# Changing a nanobody's interface with a DUF721 protein

The target is a DUF721 domain-containing protein from Actinomycetota: MSRRAPRPLTAALDSLTAGLAPPGLIAEVQRVWRDAVGAEVARVASPVSERDGTVTVVCESATWAQELELLGPTLAEALNARLRTARVRGLRCRVQR

The starting binder is a nanobody: QVQLVESGGGLVQAGGSLRLSCAASGSILRPVGMGWYRQAPGKERELVAAIASDGGTKYADSVKGRFTISRDNAKNTVYLQMNSLKPEDTAVYYCNFKEFDEGRYVSTLYSYWGKGTPVTVSS

Backbone model:
């Protein structure tokens, strides 16, 4: 039975650098959150998960959840400006508890 | 600093209409949203309607279909058309203006509030 041909060095390096790819998007969002959205928002709202570019944020109150969803495009823009990959597409906000 | 001037409140019979206006002036950075909140005696302040600079809107469920928020970006002014008013709409209505100070390193979201304009809906 024949074995696969050896992969070129370039393919091996790509595989190694893929394994060293940036942290998952939620981890990057959490890292930049306070600077991107500001201390006031960061005190009352925290990003907890991400799926398909939508960041889920838990908020202290329904009022904050409504406000942050309304400002979602602005906040996504501020996040993407600080991320290695500009992949936040929006925010989904819900009340903590 | 940003100053807010509210107008349009008052006394109206149930089923009537009012139009609130709120103009922002002063040293304005990047406007991102304007809106209206209300507070009835003994209750917490609640969002009534808000509009983002990109045109997105939010309404409280209790006012959907009756209230319409709109804006004039050139004047940094927001309007609230309140139709089919009910006694339950009686409250002090507060204008809110939000602007975003984008720093390369750190951003800040500023929030400014009007002094409030009373609305009374009599049955």
């Amino acid at each position: 039975m024949s074995r696969r041909a050896p992969r070129p060095l370039t393919a091996a390096l790509d595989s190694l650098t893929a394994g060293l790819a940036p942290p998952g998007l939620i981890a990057e969002v959490q890292r930049v959150w306070r600077d991107a959205v500001g201390a006031e928002v960061a005190r009352v709202a925290s990003p907890v998960s991400e799926r398909d570019g939508t960041v889920t944020v838990v908020c202290e109150s329904a009022t904050w959840a409504q406000e942050l969803e309304l400002l979602g495009p602005t906040l996504a823009e501020a996040l993407n400006a600080r991320l290695r990959t500009a992949r936040v597409r929006g925010l989904r906000c819900r009340v903590q508890r | 600093q940003v100053q807010l001037v509210e107008s349009g409140g008052g006394l109206v019979q149930a089923g009537g209409s009012l139009r609130l206006s709120c103009a922002a002036s002063g040293s304005i950075l990047r406007p991102v949203g304007m809106g209206w909140y209300r507070q009835a005696p003994g209750k917490e302040r609640e969002l009534v309607a808000a509009i983002a600079s990109d045109g997105g809107t939010k309404y409280a469920d209790s006012v959907k279909g009756r209230f319409t928020i709109s804006r004039d970006n050139a004047k940094n002014t927001v309007y609230l058309q309140m139709n089919s008013l009910k006694p339950e709409d009686t409250a002090v209505y507060y204008c809110n203006f939000k602007e975003f100070d984008e720093g390369r390193y750190v951003s800040t979201l500023y929030s400014y509030w009007g002094k409030g304009t009373p609305v009374t809906v009599s049955s």

Residues are numbered sequentially along each chain, without antibody-specific numbering. All structures and effects here come from computation, and none has been measured.

The target site is mostly helical and spans two stretches, Arg34 to Val41 and Thr63 to Arg82. Nonpolar residues, including Val41, Leu70, Leu71 and Ala78, lie among the charged Asp35, Glu67, Glu69, Glu77 and Arg82. The nanobody meets this surface with its framework and all three binding loops, CDR1, CDR2 and CDR3. Each mutant is compared with the parent sequence, the best design up to that point.

## V106E and T108Q

Together, these CDR3 changes are expected to reduce affinity greatly. The binder's Val106 rests against target Asp35, while its Thr108 grazes target Gly38. The mutant has no reliable modelled pose. Glutamate beside aspartate suggests charge repulsion, but either change could be responsible.

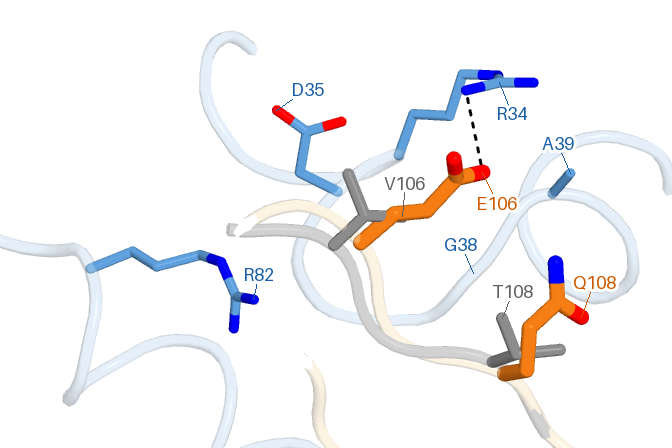
V106E and T108Q near target Asp35 and Gly38, with old side chains in gray, new ones in orange and target residues in blue. The close-ups each come from a single predicted structure, whose polar contacts are dashed; the discussion ignores those that don't recur across predictions.

## R30P and F100I

This mutant is far inferior by the score. In the parent sequence, Arg30 of CDR1 forms a salt bridge with target Glu77, and Phe100 of CDR3 lies against target Thr74 and Ala78. Proline removes the charge and isoleucine the aromatic ring. Either loss could explain why the mutant cannot be placed with confidence.

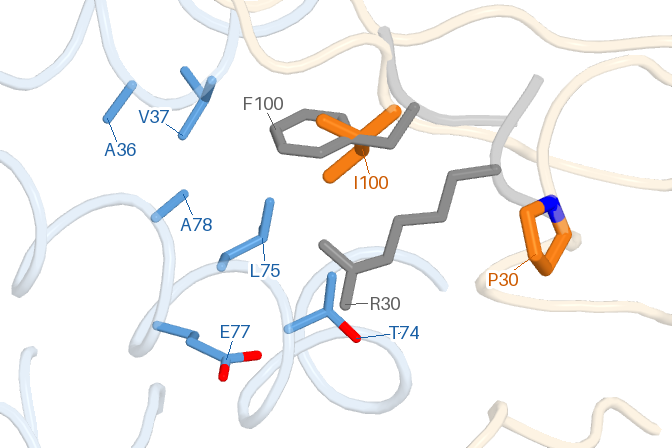
R30P and F100I near target Thr74, Glu77 and Ala78.

## S53D and G56R

These CDR2 changes are predicted to stabilize the complex. Binder position 53 has no lasting target contact as either residue. Gly56, however, only skims target Leu70, whereas Arg56 lies against Leu70 and Pro73 and hydrogen-bonds to the target backbone at Glu69 and Leu70. This added reach is a plausible cause, although neither change is isolated. The mutant becomes the parent sequence.

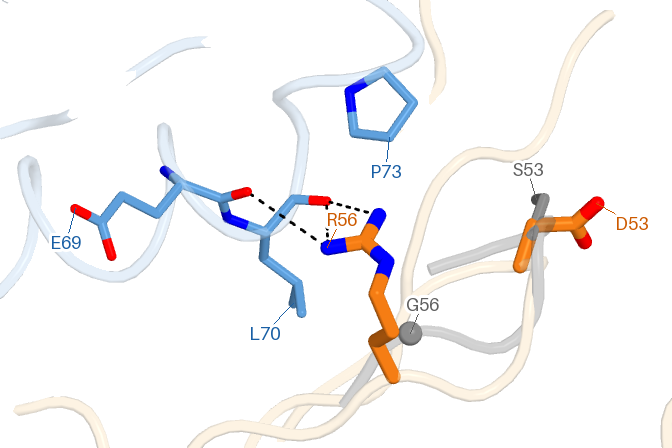
S53D and G56R, with target Glu69, Leu70 and Pro73.

## R30Y and I51W

Affinity is expected to fall with this pair. The binder's Tyr30 loses arginine's salt bridge to target Glu77 and finds no steady replacement. In CDR2, Trp51 merely brushes target Leu70, as isoleucine does. The lost charge pair is the visible cost, but the bulky tryptophan may also contribute.

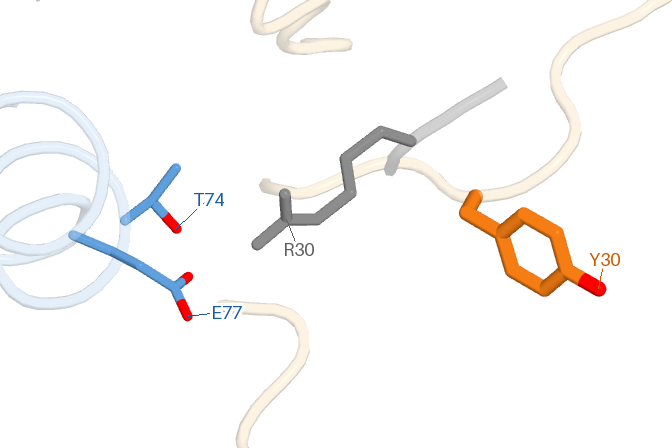
R30Y beside target Thr74 and Glu77.

## Y105F

Removing this CDR3 hydroxyl leaves the score essentially unchanged. The binder's Tyr105 hydrogen-bonds through its backbone to target Arg82, while Phe105 only grazes Asp35 and Arg82. Binder Ser107 also loses its bond to Arg82, so these interactions appear dispensable. The parent sequence is retained.

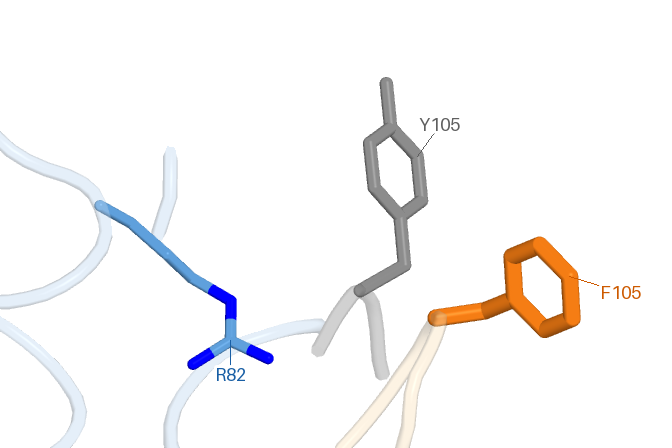
Y105F beside target Arg82.

## F100E

This single change is predicted to destabilize the complex severely. The binder's Phe100 now covers target Val37, Thr74, Leu75 and Ala78, a largely nonpolar patch. With glutamate, no dependable pose emerges. The likely reason is that ring packing is lost and a carboxylate would have to shed water without gaining a charged partner.

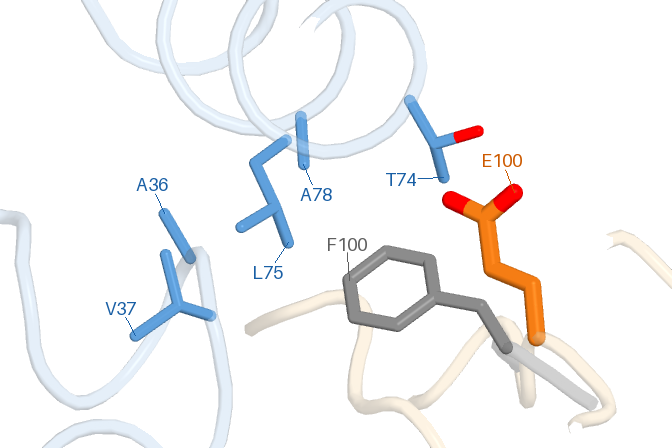
F100E overlaid on the parent's pose, with target Val37, Thr74, Leu75 and Ala78.

## E99D and V106S

This CDR3 pair is expected to enhance affinity. Binder position 99 stays out of steady contact, but Ser106 hydrogen-bonds to target Asp35, where valine offers only packing. Binder Glu102 also gains a salt bridge to target Arg82, while Ser107 loses its bond to that arginine. A hydroxyl suits a carboxylate neighbor, though the benefit could also come from Asp99 adjusting the loop. Both changes enter the parent sequence.

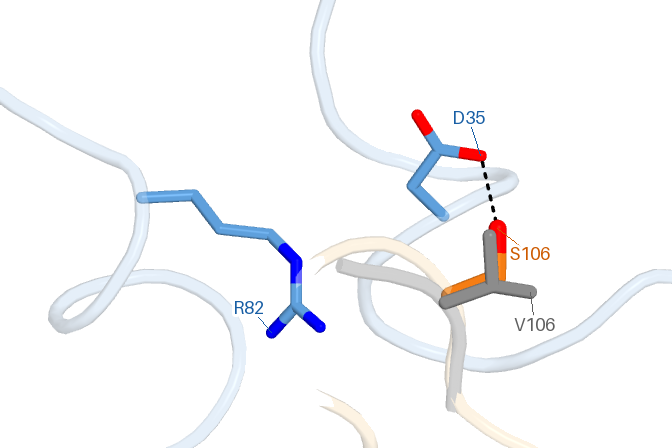
V106S with target Asp35 and Arg82.

## Y105T and S106T

The mutant scores about level with the parent sequence and is not adopted. The binder's Thr105 keeps the backbone hydrogen bond to target Arg82, and Thr106 keeps the bond to target Asp35. Threonine, like serine, carries a hydroxyl, so the chemistry at 106 is conserved.

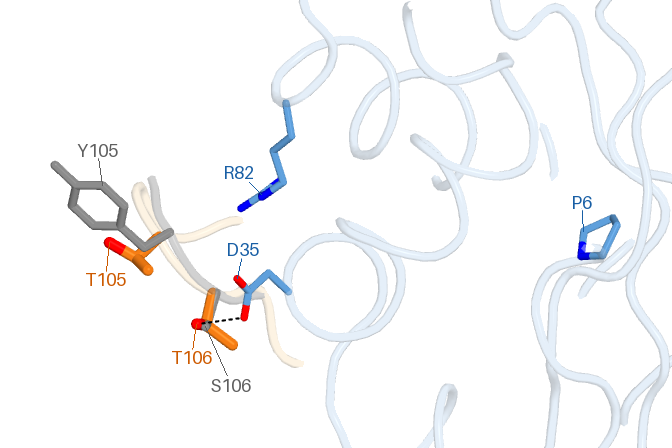
Y105T and S106T with target Pro6, Asp35 and Arg82.

## Y105T

Alone, this change has no appreciable effect on predicted affinity and is also set aside. The bond to target Arg82 persists, as is reasonable for one made by the binder's backbone. Position 105 apparently needs no aromatic ring.

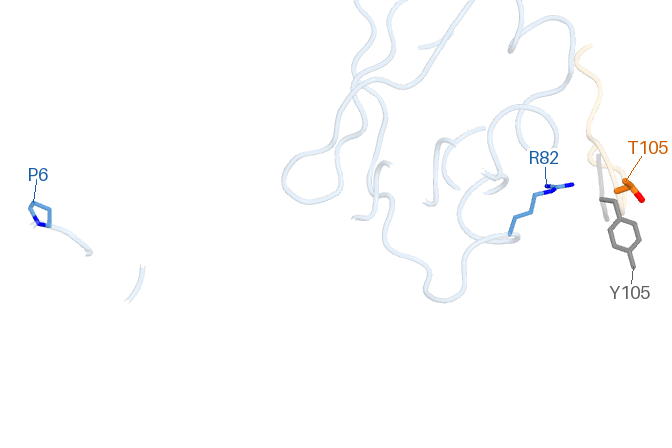
Y105T with target Pro6 and Arg82.

## G33D

This CDR1 change is expected to reduce affinity sharply. The binder's Gly33 makes only glancing contact with target Leu71, and the aspartate mutant has no trustworthy pose. Its negative charge would sit near the target's Leu70, Leu71 and acidic Glu67, probably incurring both burial and repulsion penalties.

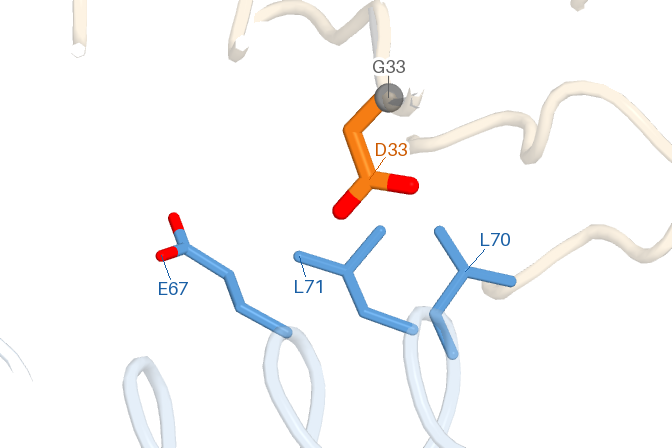
G33D overlaid on the parent's pose, with target Glu67, Leu70 and Leu71.

## S107G

By the score, this CDR3 mutant is markedly inferior. The binder's Ser107 makes a backbone-to-backbone hydrogen bond with target Asp35 and also bonds to the backbone of Ala36. Glycine keeps the Asp35 link and adds one to target Gly38, but loses Ala36. Farther away, binder Lys58 loses its salt bridge to target Glu69. Removing the hydroxyl and making the loop more flexible may shift how the whole nanobody sits.

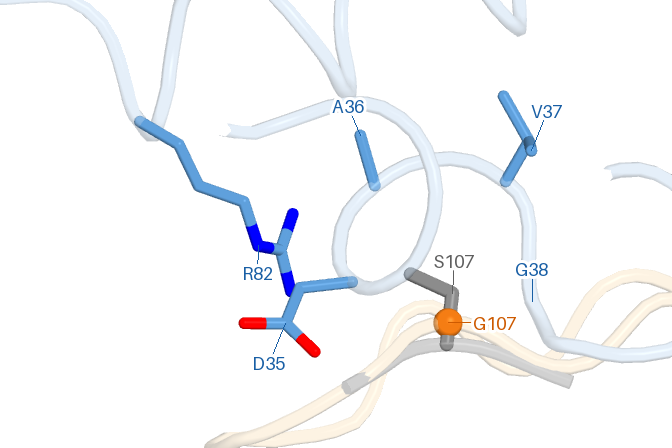
S107G with target Asp35, Ala36 and Gly38.

## S107T and L109R

These CDR3 changes are predicted to destabilize the complex greatly, leaving its arrangement uncertain. Threonine adds a methyl group where the binder's Ser107 approaches the target backbone at Asp35 and Ala36. Arginine puts a charge where the binder's Leu109 meets nonpolar target Val41. Crowding and charge burial are both plausible, and this mutant cannot separate them.

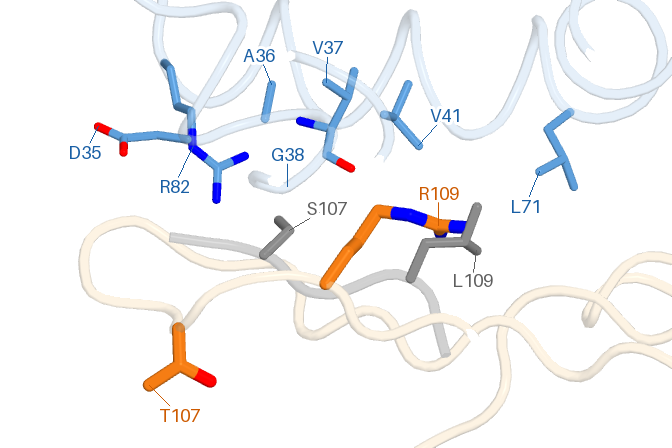
S107T and L109R near target Asp35, Ala36, Val41 and Leu71.

## G33L

Leucine at this CDR1 position is predicted to enhance affinity. Where glycine scarcely reaches target Leu71, the binder's Leu33 nestles against Glu67, Leu70 and Leu71. Binder Lys98 also gains contact with target Trp64, although binder Val32 loses contact with target Thr74. Comparison with G33D suggests that there is room here for a side chain, and that a nonpolar one suits it. The change is carried into the parent sequence.

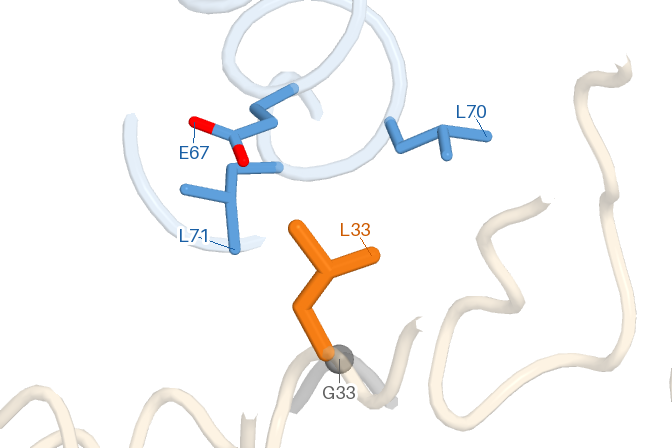
G33L with target Glu67, Leu70 and Leu71.

## R56D

Reversing this CDR2 charge leaves predicted stability about the same. The binder's Asp56 still rests on target Leu70, but gives up arginine's Pro73 contact and its hydrogen bonds to the target backbone. Binder Tyr105 regains a backbone bond to target Arg82. Arginine stays in the parent sequence, yet its charge and hydrogen bonds seem unnecessary. If position 56 contributes to the earlier gain, the Leu70 contact common to both side chains is the better explanation.

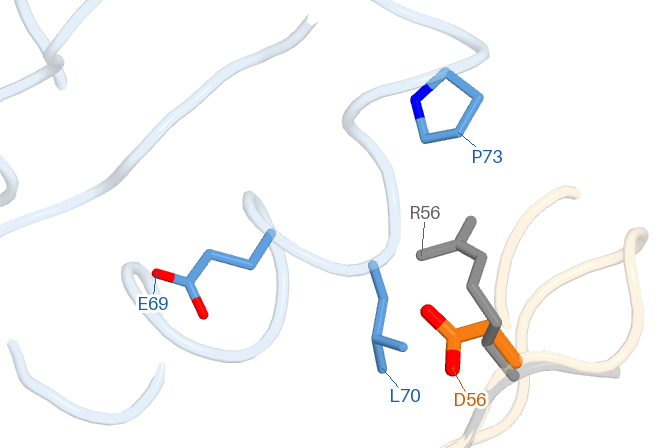
R56D with target Glu69, Leu70 and Pro73.

## D54N and L109S

A large drop in affinity is expected for this mutant. In CDR2, position 54 only brushes target Pro73 before and after. In CDR3, Ser109 exchanges leucine's packing against target Val41 for a hydrogen bond to Glu40, and binder Ser107 loses a bond to the target's Asp35 backbone. The new polar contact seems a poor substitute for nonpolar packing, though a contribution from D54N cannot be excluded.

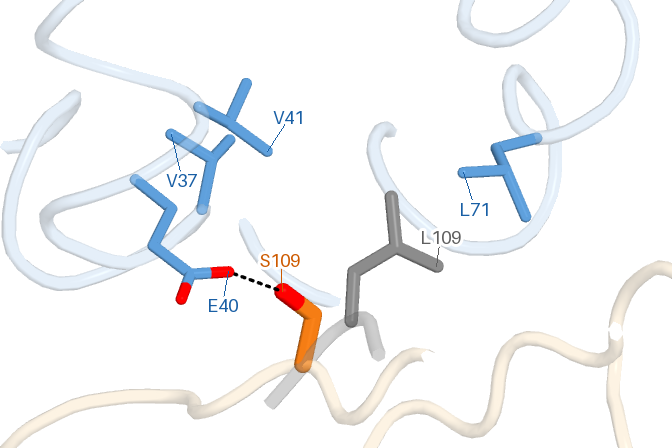
L109S with target Val37, Glu40, Val41 and Leu71.

## A50V

This CDR2 change is neutral by the score and is not kept. The binder's Val50 packs against target Leu70, which alanine hardly reaches, and framework Leu47 gains contact with target Thr63. The contacts do not explain why the added packing brings no benefit.

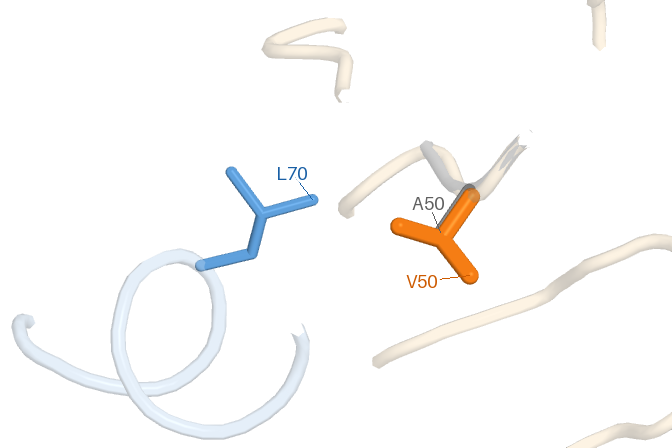
A50V beside target Leu70.

## The resulting design

The best design combines G33L, S53D, G56R, E99D and V106S. It is far superior to the starting nanobody by the score, and its interface is predicted with confidence.

Its sequence is: QVQLVESGGGLVQAGGSLRLSCAASGSILRPVLMGWYRQAPGKERELVAAIADDGRTKYADSVKGRFTISRDNAKNTVYLQMNSLKPEDTAVYYCNFKDFDEGRYSSTLYSYWGKGTPVTVSS

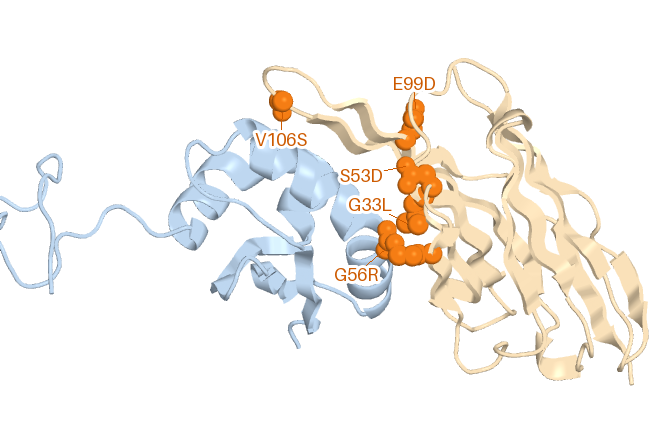
The final complex, with the target in pale blue, the binder in pale orange and side chains that differ from the start as orange spheres.

## What the predictions favor

The predictions favor nonpolar side chains over the target's nonpolar patches: binder Leu33 against Leu70 and Leu71, Phe100 against Thr74, Leu75 and Ala78, and Leu109 against Val41. Single changes support this at 33 and 100, while the evidence at 109 comes from paired changes.

Polar contacts surround this packing. Binder position 107 favors serine, which bonds to the target backbone at Asp35 and Ala36, and position 106 accepts serine or threonine beside Asp35. Binder Arg30 appears worth keeping opposite target Glu77, although it is never changed alone. The binder's Lys58, Lys98 and Glu102 pair with target Glu69, Glu67 and Arg82, respectively, but are untested. Binder positions 50, 56 and 105 tolerate the alternatives tried against their current residues.

The clearest things to avoid in the binder are acidic residues at 33 or 100 and glycine at 107. With less certainty, the predictions also disfavor glutamate at 106, loss of the positive charge at 30, and a polar or charged residue at 109.